# Designing a minibinder against a bacterial HEPN domain-containing protein

Target sequence: MHIGKIRHKINVSSEFTELSKNDESAAYLLAEKGMFQQACYFLIQAMEKAIRAKIFSLVNPNIEYFRERNRTHSLDSAVEFLIEIISTDNMIKKQVSVQLQQHVLGNTKYGYLHNNLRYPTYFKKYNSYSVIEVGKSDFELLSNRLQLLRKFLSDLHKFT

Starting binder: MRGEIRRLLQRVESIFEEVHGRAQEVTATSGDLAEIKRAKRAALRAREHLYNAQYVTRRALEEGADLSEAIRKLRVTLANAEAVRNS

Co-folded model of the target and the binder:
């Protein structure tokens, strides 16, 4: 069974960048069709891939530790990974973490959001399954946060 | 074998501290941006090998990974860190 053709020895950072841009483009097309749940989860995927593109511009993904660290796939894990590798100085790590939360990503629970955008989830608090509903304003908020994230990542060299 | 694992990790730690300290000094005293950039890149490369050595050590000493394989991996990691220091 063959779906697609494997390209070998790719530049990991560049491929994450391209995939992030492609996810963003797909999100806009979906939003044009009013498919805001799908559009929003592609924006969150674009955010994660943008962060991983930055991570692998800074560290070698072929080193065993970073290869293993990259196996967890979520926006929150990508943020933790970035903060871990950006500096050995705890002051700088804290500064980056605070800036991301306060001025870029907000206090949104992205793990829950991304999961609920894709399928119903049982919430013990409500003793039932729930689905998050999103609309145009939610899409526009996340789209703006993605642009802030891209700018923040491009400016990160100022902390190192 | 556990003692050797710890000694190899300590060697990688020492190399990181040396390369990191050198980069801090170059950053503080050099007027050459290319020199500063090279020193910071070397510190980043040394840090990569430190993180890997810490990971291999934890797997072996705390999580049951094979001690002989850990020693082999740590010797490779150390050689890579030494290459960064000597570059």
């Amino acid at each position: 069974m063959h779906i697609g053709k494997i390209r070998h020895k790719i530049n990991v950072s560049s491929e994450f960048t391209e995939l992030s841009k492609n996810d963003e483009s797909a999100a806009y097309l979906l939003a044009e069709k009013g498919m805001f749940q799908q559009a929003c989860y592609f924006l969150i995927q674009a955010m994660e891939k943008a962060i991983r593109a930055k991570i692998f511009s800074l560290v070698n993904p072929n080193i065993e530790y970073f290869r293993e660290r990259n196996r967890t796939h979520s926006l929150d894990s990508a943020v933790e990974f970035l903060i871990e590798i950006i500096s050995t100085d705890n002051m700088i790590k804290k500064q980056v973490s605070v800036q991301l939360q306060q001025h870029v990503l907000g206090n949104t629970k992205y793990g829950y959001l991304h999961n609920n955008l894709r399928y119903p989830t049982y919430f013990k608090k409500y003793n039932s399954y729930s689905v998050i509903e999103v609309g145009k304003s939610d899409f526009e908020l996340l789209s703006n946060r993605l642009q802030l994230l891209r700018k923040f990542l491009s400016d990160l060299h100022k902390f190192t | 074998m556990r003692g050797e694992i710890r000694r190899l990790l300590q060697r990688v730690e020492s190399i990181f501290e040396e390369v990191h300290g050198r980069a801090q000094e170059v950053t503080a005293t050099s007027g050459d941006l290319a020199e500063i950039k090279r020193a910071k890149r070397a510190a980043l490369r040394a840090r990569e090998h430190l993180y890997n050595a810490q990971y291999v050590t934890r797997r072996a000493l705390e999580e049951g990974a094979d001690l002989s394989e850990a020693i082999r991996k740590l010797r490779v990691t150390l050689a890579n860190a030494e290459a960064v220091r000597n570059s």

All structures and binding changes described here come from computational prediction, not from experiment.

## Design 1

What do the binder edits K40->P and L44->E do?

Prediction: They weaken binding, so the starting design remains the current lead. On the binder's second helix, L44 rests against target L58, while K40 only grazes target T160. Neither replacement holds a contact. Glutamate probably suits a hydrophobic neighbour poorly, and proline may disturb the helix.

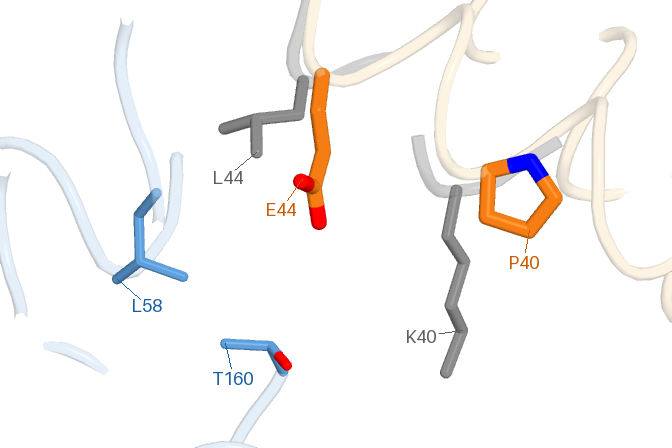
L44->E and K40->P near target L58 and T160, with old side chains gray, new ones orange and target residues blue. In every panel, a dashed line is a polar contact in that particular model; some don't hold up in repeat predictions, and the text doesn't count them.

## Design 2

How does the binder fare with R45->M and Y51->R?

Prediction: It scores below the current lead. Y51, on helix 2, lies against target Y65, F66 and I85 and hydrogen-bonds to the E84 backbone. Arginine keeps target Y65 and forms a salt bridge with E84, but leaves F66 and I85 and approaches the positive K93. Lost packing and repulsion may outweigh the new bridge. Position 45 has no stable contact either way.

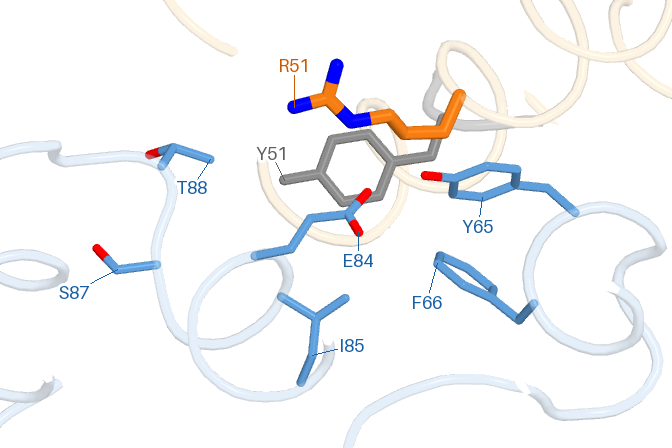
Y51->R with target Y65, F66, E84 and I85.

## Design 3

What follows from R47->K and Y55->H, both on helix 2?

Prediction: The pair is expected to diminish binding. Lysine still touches target T88 but lacks arginine's hydrogen bond to the target I85 backbone. Histidine meets target E64, Y65 and E68 as tyrosine does, with a smaller ring. Binder H20 gains a bond to target T88, but binder E48 and Y51 each lose a contact, so the cost may be spread out.

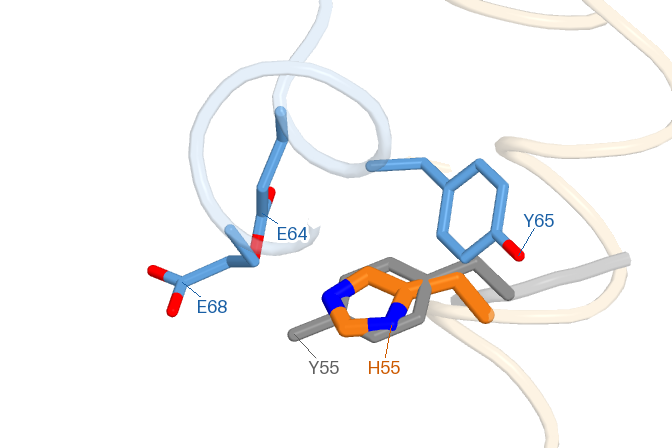
Y55->H beside target E64, Y65 and E68.

## Design 4

What happens with R45->W and N52->Y?

Prediction: This design binds far more weakly in the model, which finds no reliable placement for it. In the current lead, N52 on helix 2 sits against target I63 and Y65 and hydrogen-bonds to the Y65 backbone. Tyrosine may be too bulky there, though the tryptophan could also contribute.

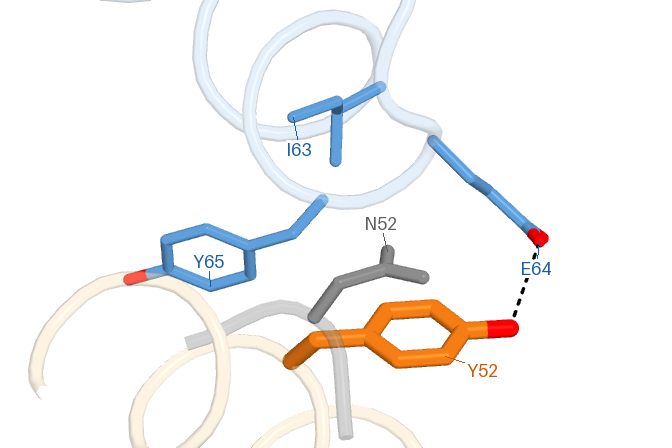
N52->Y with target I63, E64 and Y65.

## Design 5

How do N52->I and Y55->R affect binding?

Prediction: They weaken it. The binder adopts a different pose, in which both positions leave the patch around target Y65 and merely brush target T88. Isoleucine's side chain cannot hydrogen-bond and arginine has no aromatic ring, which may explain the move.

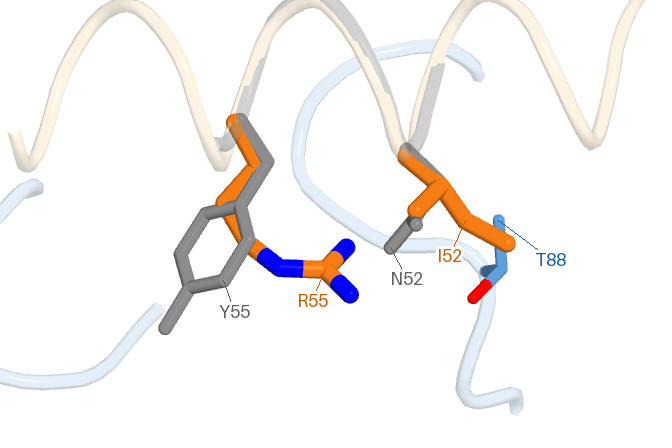
Y55->R and N52->I near target T88, with the old binder laid onto the new pose.

## Design 6

What comes of Y51->F with Y55->I?

Prediction: The design scores far below the current lead, and its pose is uncertain. Phenylalanine lacks the hydroxyl that can bond to the target E84 backbone, while isoleucine removes the ring lying along target E64, Y65 and E68. Either loss could matter.

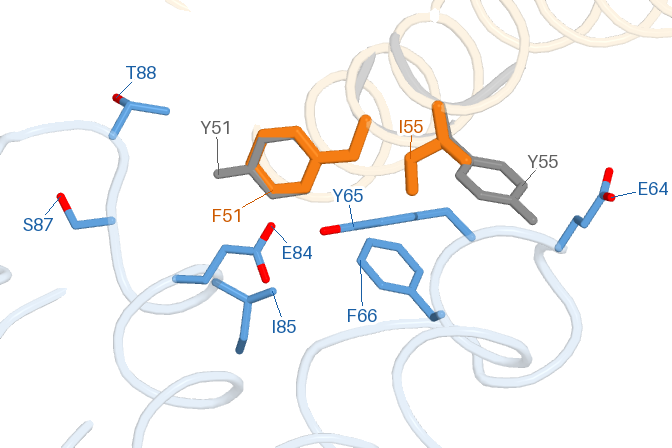
Y51->F and Y55->I laid onto the earlier pose, near target E64, Y65, F66, E84 and I85.

## Design 7

And if the edits are N52->T and Y55->K?

Prediction: Binding is expected to weaken greatly, with no dependable complex to inspect. Threonine may be too short to reach the target Y65 backbone as N52 does, and lysine lacks the flat packing surface of Y55.

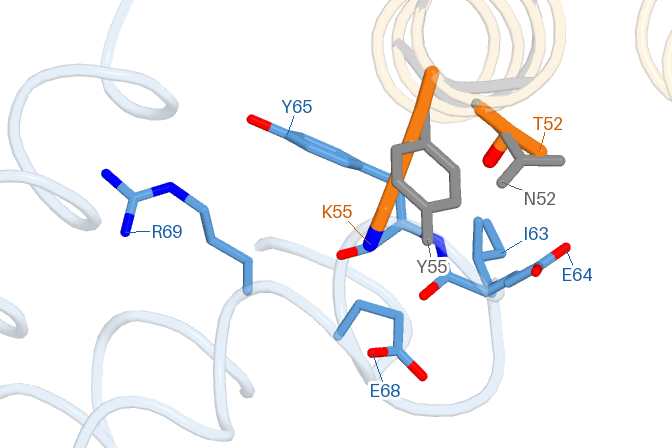
Y55->K and N52->T laid onto the earlier pose, near target I63, E64, Y65 and E68.

## Design 8

What is the effect of L44->Y and R47->K?

Prediction: They sharply diminish binding, and the model cannot place the binder with confidence. Tyrosine may crowd the spot where leucine meets target L58, and lysine may again miss the target I85 backbone.

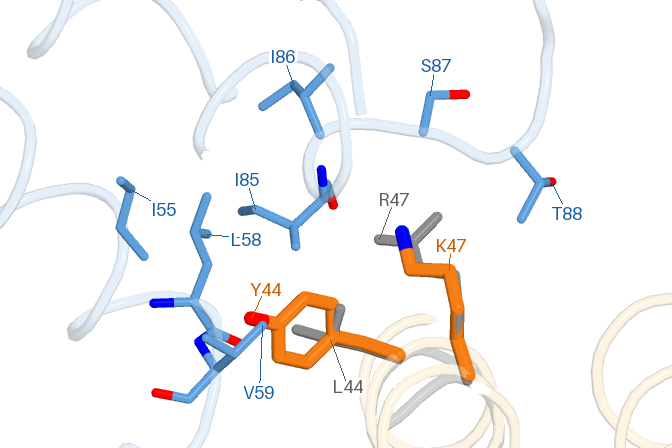
R47->K and L44->Y laid onto the earlier pose, near target L58, I85, S87 and T88.

## Design 9

Where do L44->Q and E48->Q leave the design?

Prediction: It scores far below the current lead, without a trustworthy pose. E48, on helix 2, nestles among target V59, I63 and F66 and hydrogen-bonds to the N60 backbone. Neutral glutamine may accept that bond less well, while Q44 gives up a hydrophobic side chain. The two effects cannot be separated.

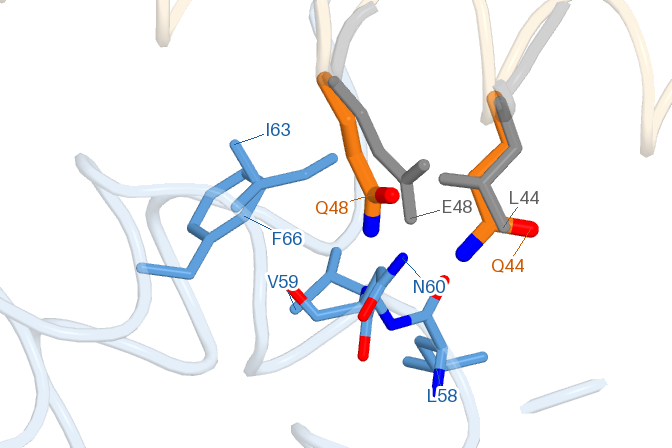
E48->Q and L44->Q laid onto the earlier pose, near target L58, V59, N60, I63 and F66.

## Design 10

What changes with L44->V and R45->I?

Prediction: The design is computed to bind more weakly. The shorter valine hardly reaches target L58, I45 finds no lasting partner, and binder Y51 loses touch with target I85. Both new residues are also beta-branched, which tends to be unfavorable in a helix.

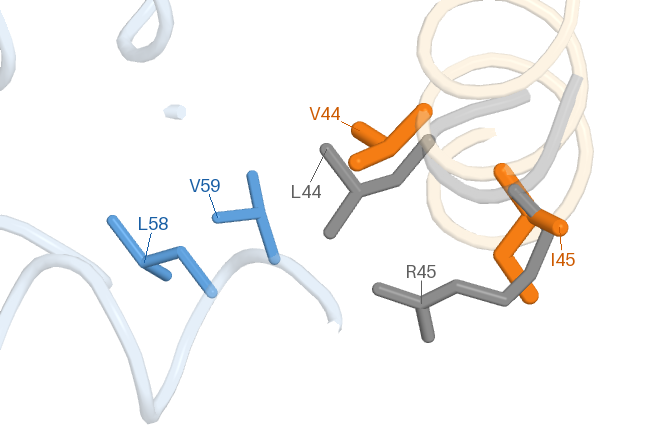
L44->V and R45->I beside target L58 and V59.

## Design 11

How does the binder respond to A42->K and N52->Q?

Prediction: It binds more tightly and becomes the current lead, carrying both edits forward. Like asparagine, Q52 touches target I63 and bonds to the Y65 backbone. It no longer packs against target Y65 but adds a hydrogen bond to target E64. K42, also on helix 2, makes no stable contact, so glutamine's extra reach is a plausible explanation, though it is not tested alone.

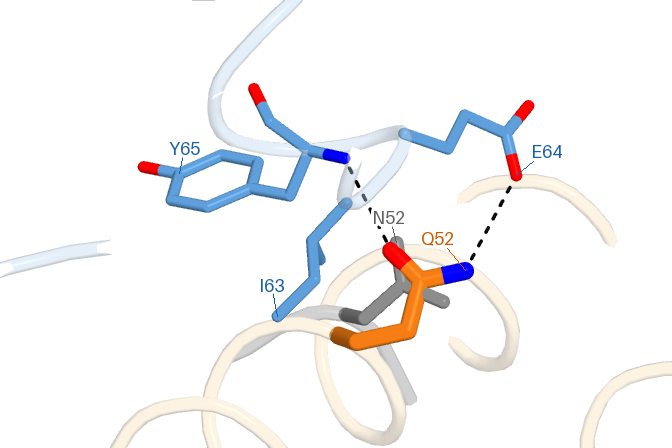
N52->Q with target I63, E64 and Y65.

## Design 12

What do K40->I and Y51->W bring?

Prediction: They weaken binding relative to the current lead, where K40 now hydrogen-bonds to the target T160 backbone. Isoleucine loses that bond. Tryptophan covers target Y65, F66, E84 and I85 but drops the bond to the E84 backbone. Binder F16 and L44 also part from target T88 and L58, perhaps because the larger ring shifts the binder.

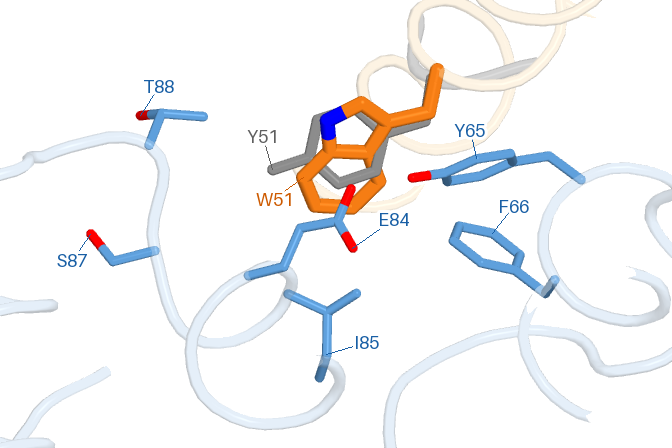
Y51->W among target Y65, F66, E84 and I85.

## Design 13

What results from R45->S and R58->E, both on helix 2?

Prediction: The design binds far more weakly in the model. In the current lead, R45 hydrogen-bonds to the target L58 backbone and binder R58 skims target Y65. Neither replacement keeps its contact, and binder L44, E48 and Y51 each lose one too. The added negative charge may also suit this glutamate-rich site poorly.

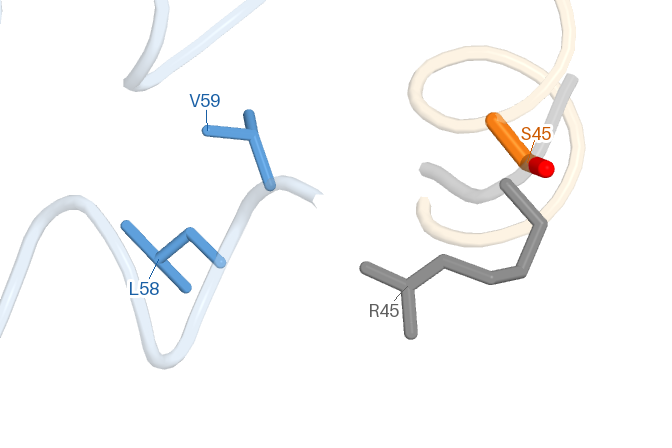
R45->S near target L58 and V59.

## Design 14

How do E48->Y and K73->E compare with the current lead?

Prediction: The design scores about level with it, and neither edit is kept. Tyrosine retains target V59 and F66, trading N60 and I63 for packing and a backbone bond at I85. On helix 3, E73 turns a salt bridge with target E64 into a like-charge pairing, but binder R59 now bridges to that glutamate. Gains and losses appear to cancel.

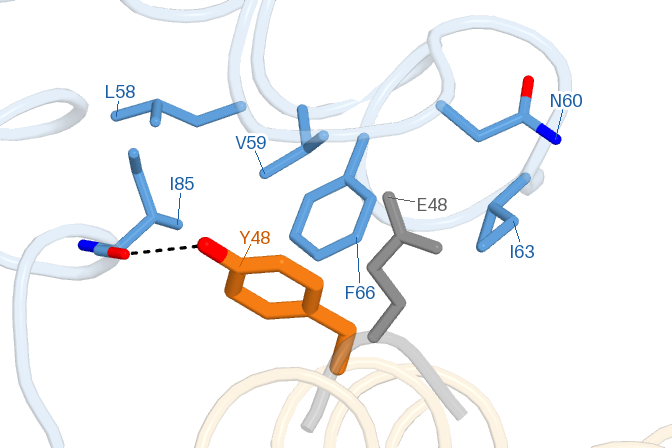
E48->Y with target V59, N60, I63, F66 and I85.

## Design 15

What about Y51->L with R58->K?

Prediction: Binding is essentially unchanged, and the current lead stays. Leucine keeps target Y65 and F66 but not E84 or I85, and K58 loses arginine's faint touch on target Y65. Binder R47 gains bonds to the target E84 and S87 backbones, which may compensate, although it comes near the positive target K93.

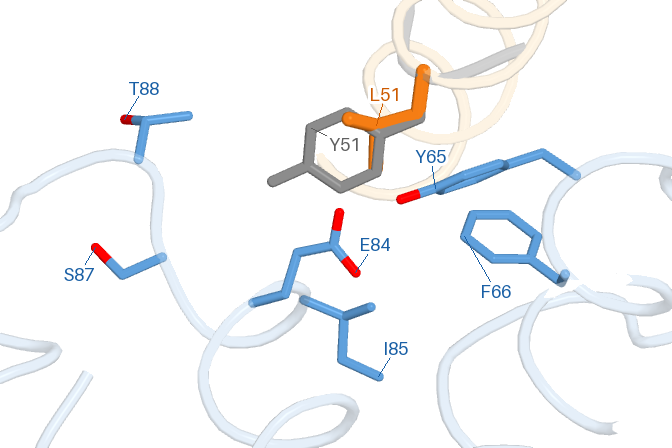
Y51->L with target Y65, F66, E84 and I85.

## Design 16

What do R45->E and K73->A do together?

Prediction: They greatly diminish binding. The bond from R45 to the target L58 backbone goes, as do the salt bridge from K73 to target E64 and the packing of L44 against target L58. Design 14 tolerates losing K73, which points toward position 45, but that design has a substitute bridge.

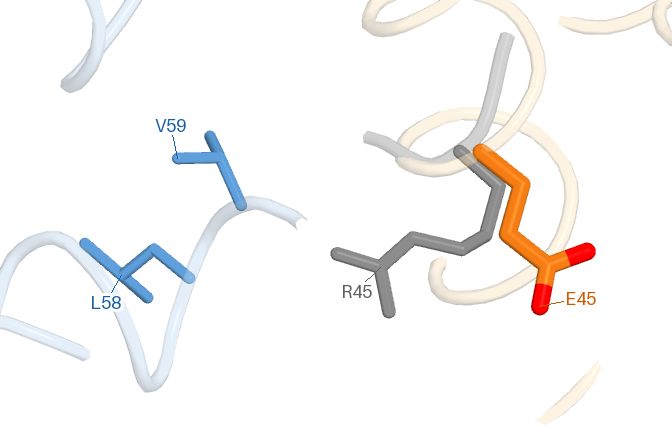
R45->E near target L58 and V59.

## Design 17

How does the design fare with V26->A and R47->Q?

Prediction: The edits greatly strengthen binding, and both enter the current lead. Q47 stays against target T88 and bonds to the backbone of S87 instead of I85. Binder H20 gains packing and a hydrogen bond with target T88, while binder L44 moves from target L58 to S87. Similar contacts appear in lower-scoring designs, so they do not fully explain the gain. Removing a positive charge near target K93 may help, and A26 on helix 1, though without a stable contact, could act through the binder's fold.

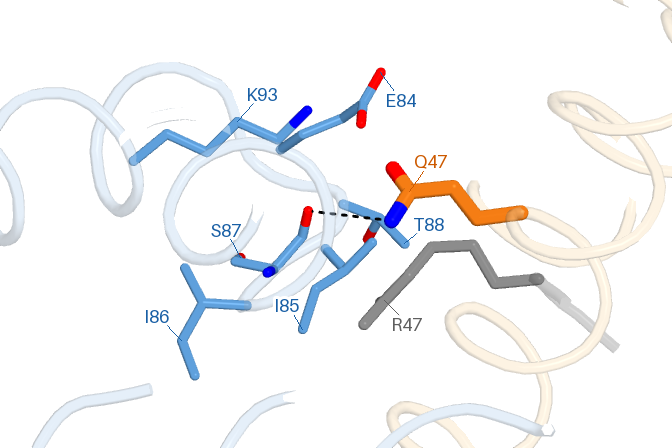
R47->Q with target I85, S87, T88 and K93.

## The best design

Design 17 scores far above the start and has a confidently modelled interface. It carries V26->A, A42->K, R47->Q and N52->Q.

Final sequence: MRGEIRRLLQRVESIFEEVHGRAQEATATSGDLAEIKRAKRKALRAQEHLYQAQYVTRRALEEGADLSEAIRKLRVTLANAEAVRNS

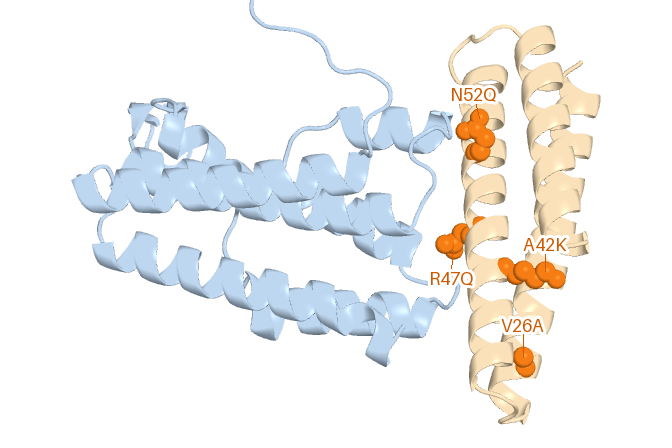
The whole final complex, with the target pale blue, the binder pale orange and side chains that differ from the start as orange spheres.

## What this target wants from a binder

The predictions favor an interface carried by binder helix 2, pairing hydrophobic packing with hydrogen bonds to the target backbone. Edits come in pairs throughout, so each single-position preference is an inference.

Around target Y65 and F66, the favored binder residues are Y51 and Y55. Leucine appears tolerable at 51, whereas every design replacing Y55 scores lower. Position 48 suits a side chain that both packs and hydrogen-bonds, either glutamate or possibly tyrosine. Glutamine is favored at 47, facing target S87 and T88, and at 52, facing target E64 and Y65. Leucine at 44 and arginine at 45 complete this face. From the other helices, binder F16 and H20 cover target T88, and K73 supplies a positive partner for target E64.

The predictions disfavor replacing binder L44, R45 or Y55, and putting lysine at 47, arginine or tryptophan at 51, or an aromatic or beta-branched residue at 52. They also argue against stripping positive charge from the binder where it faces target L58 and E64.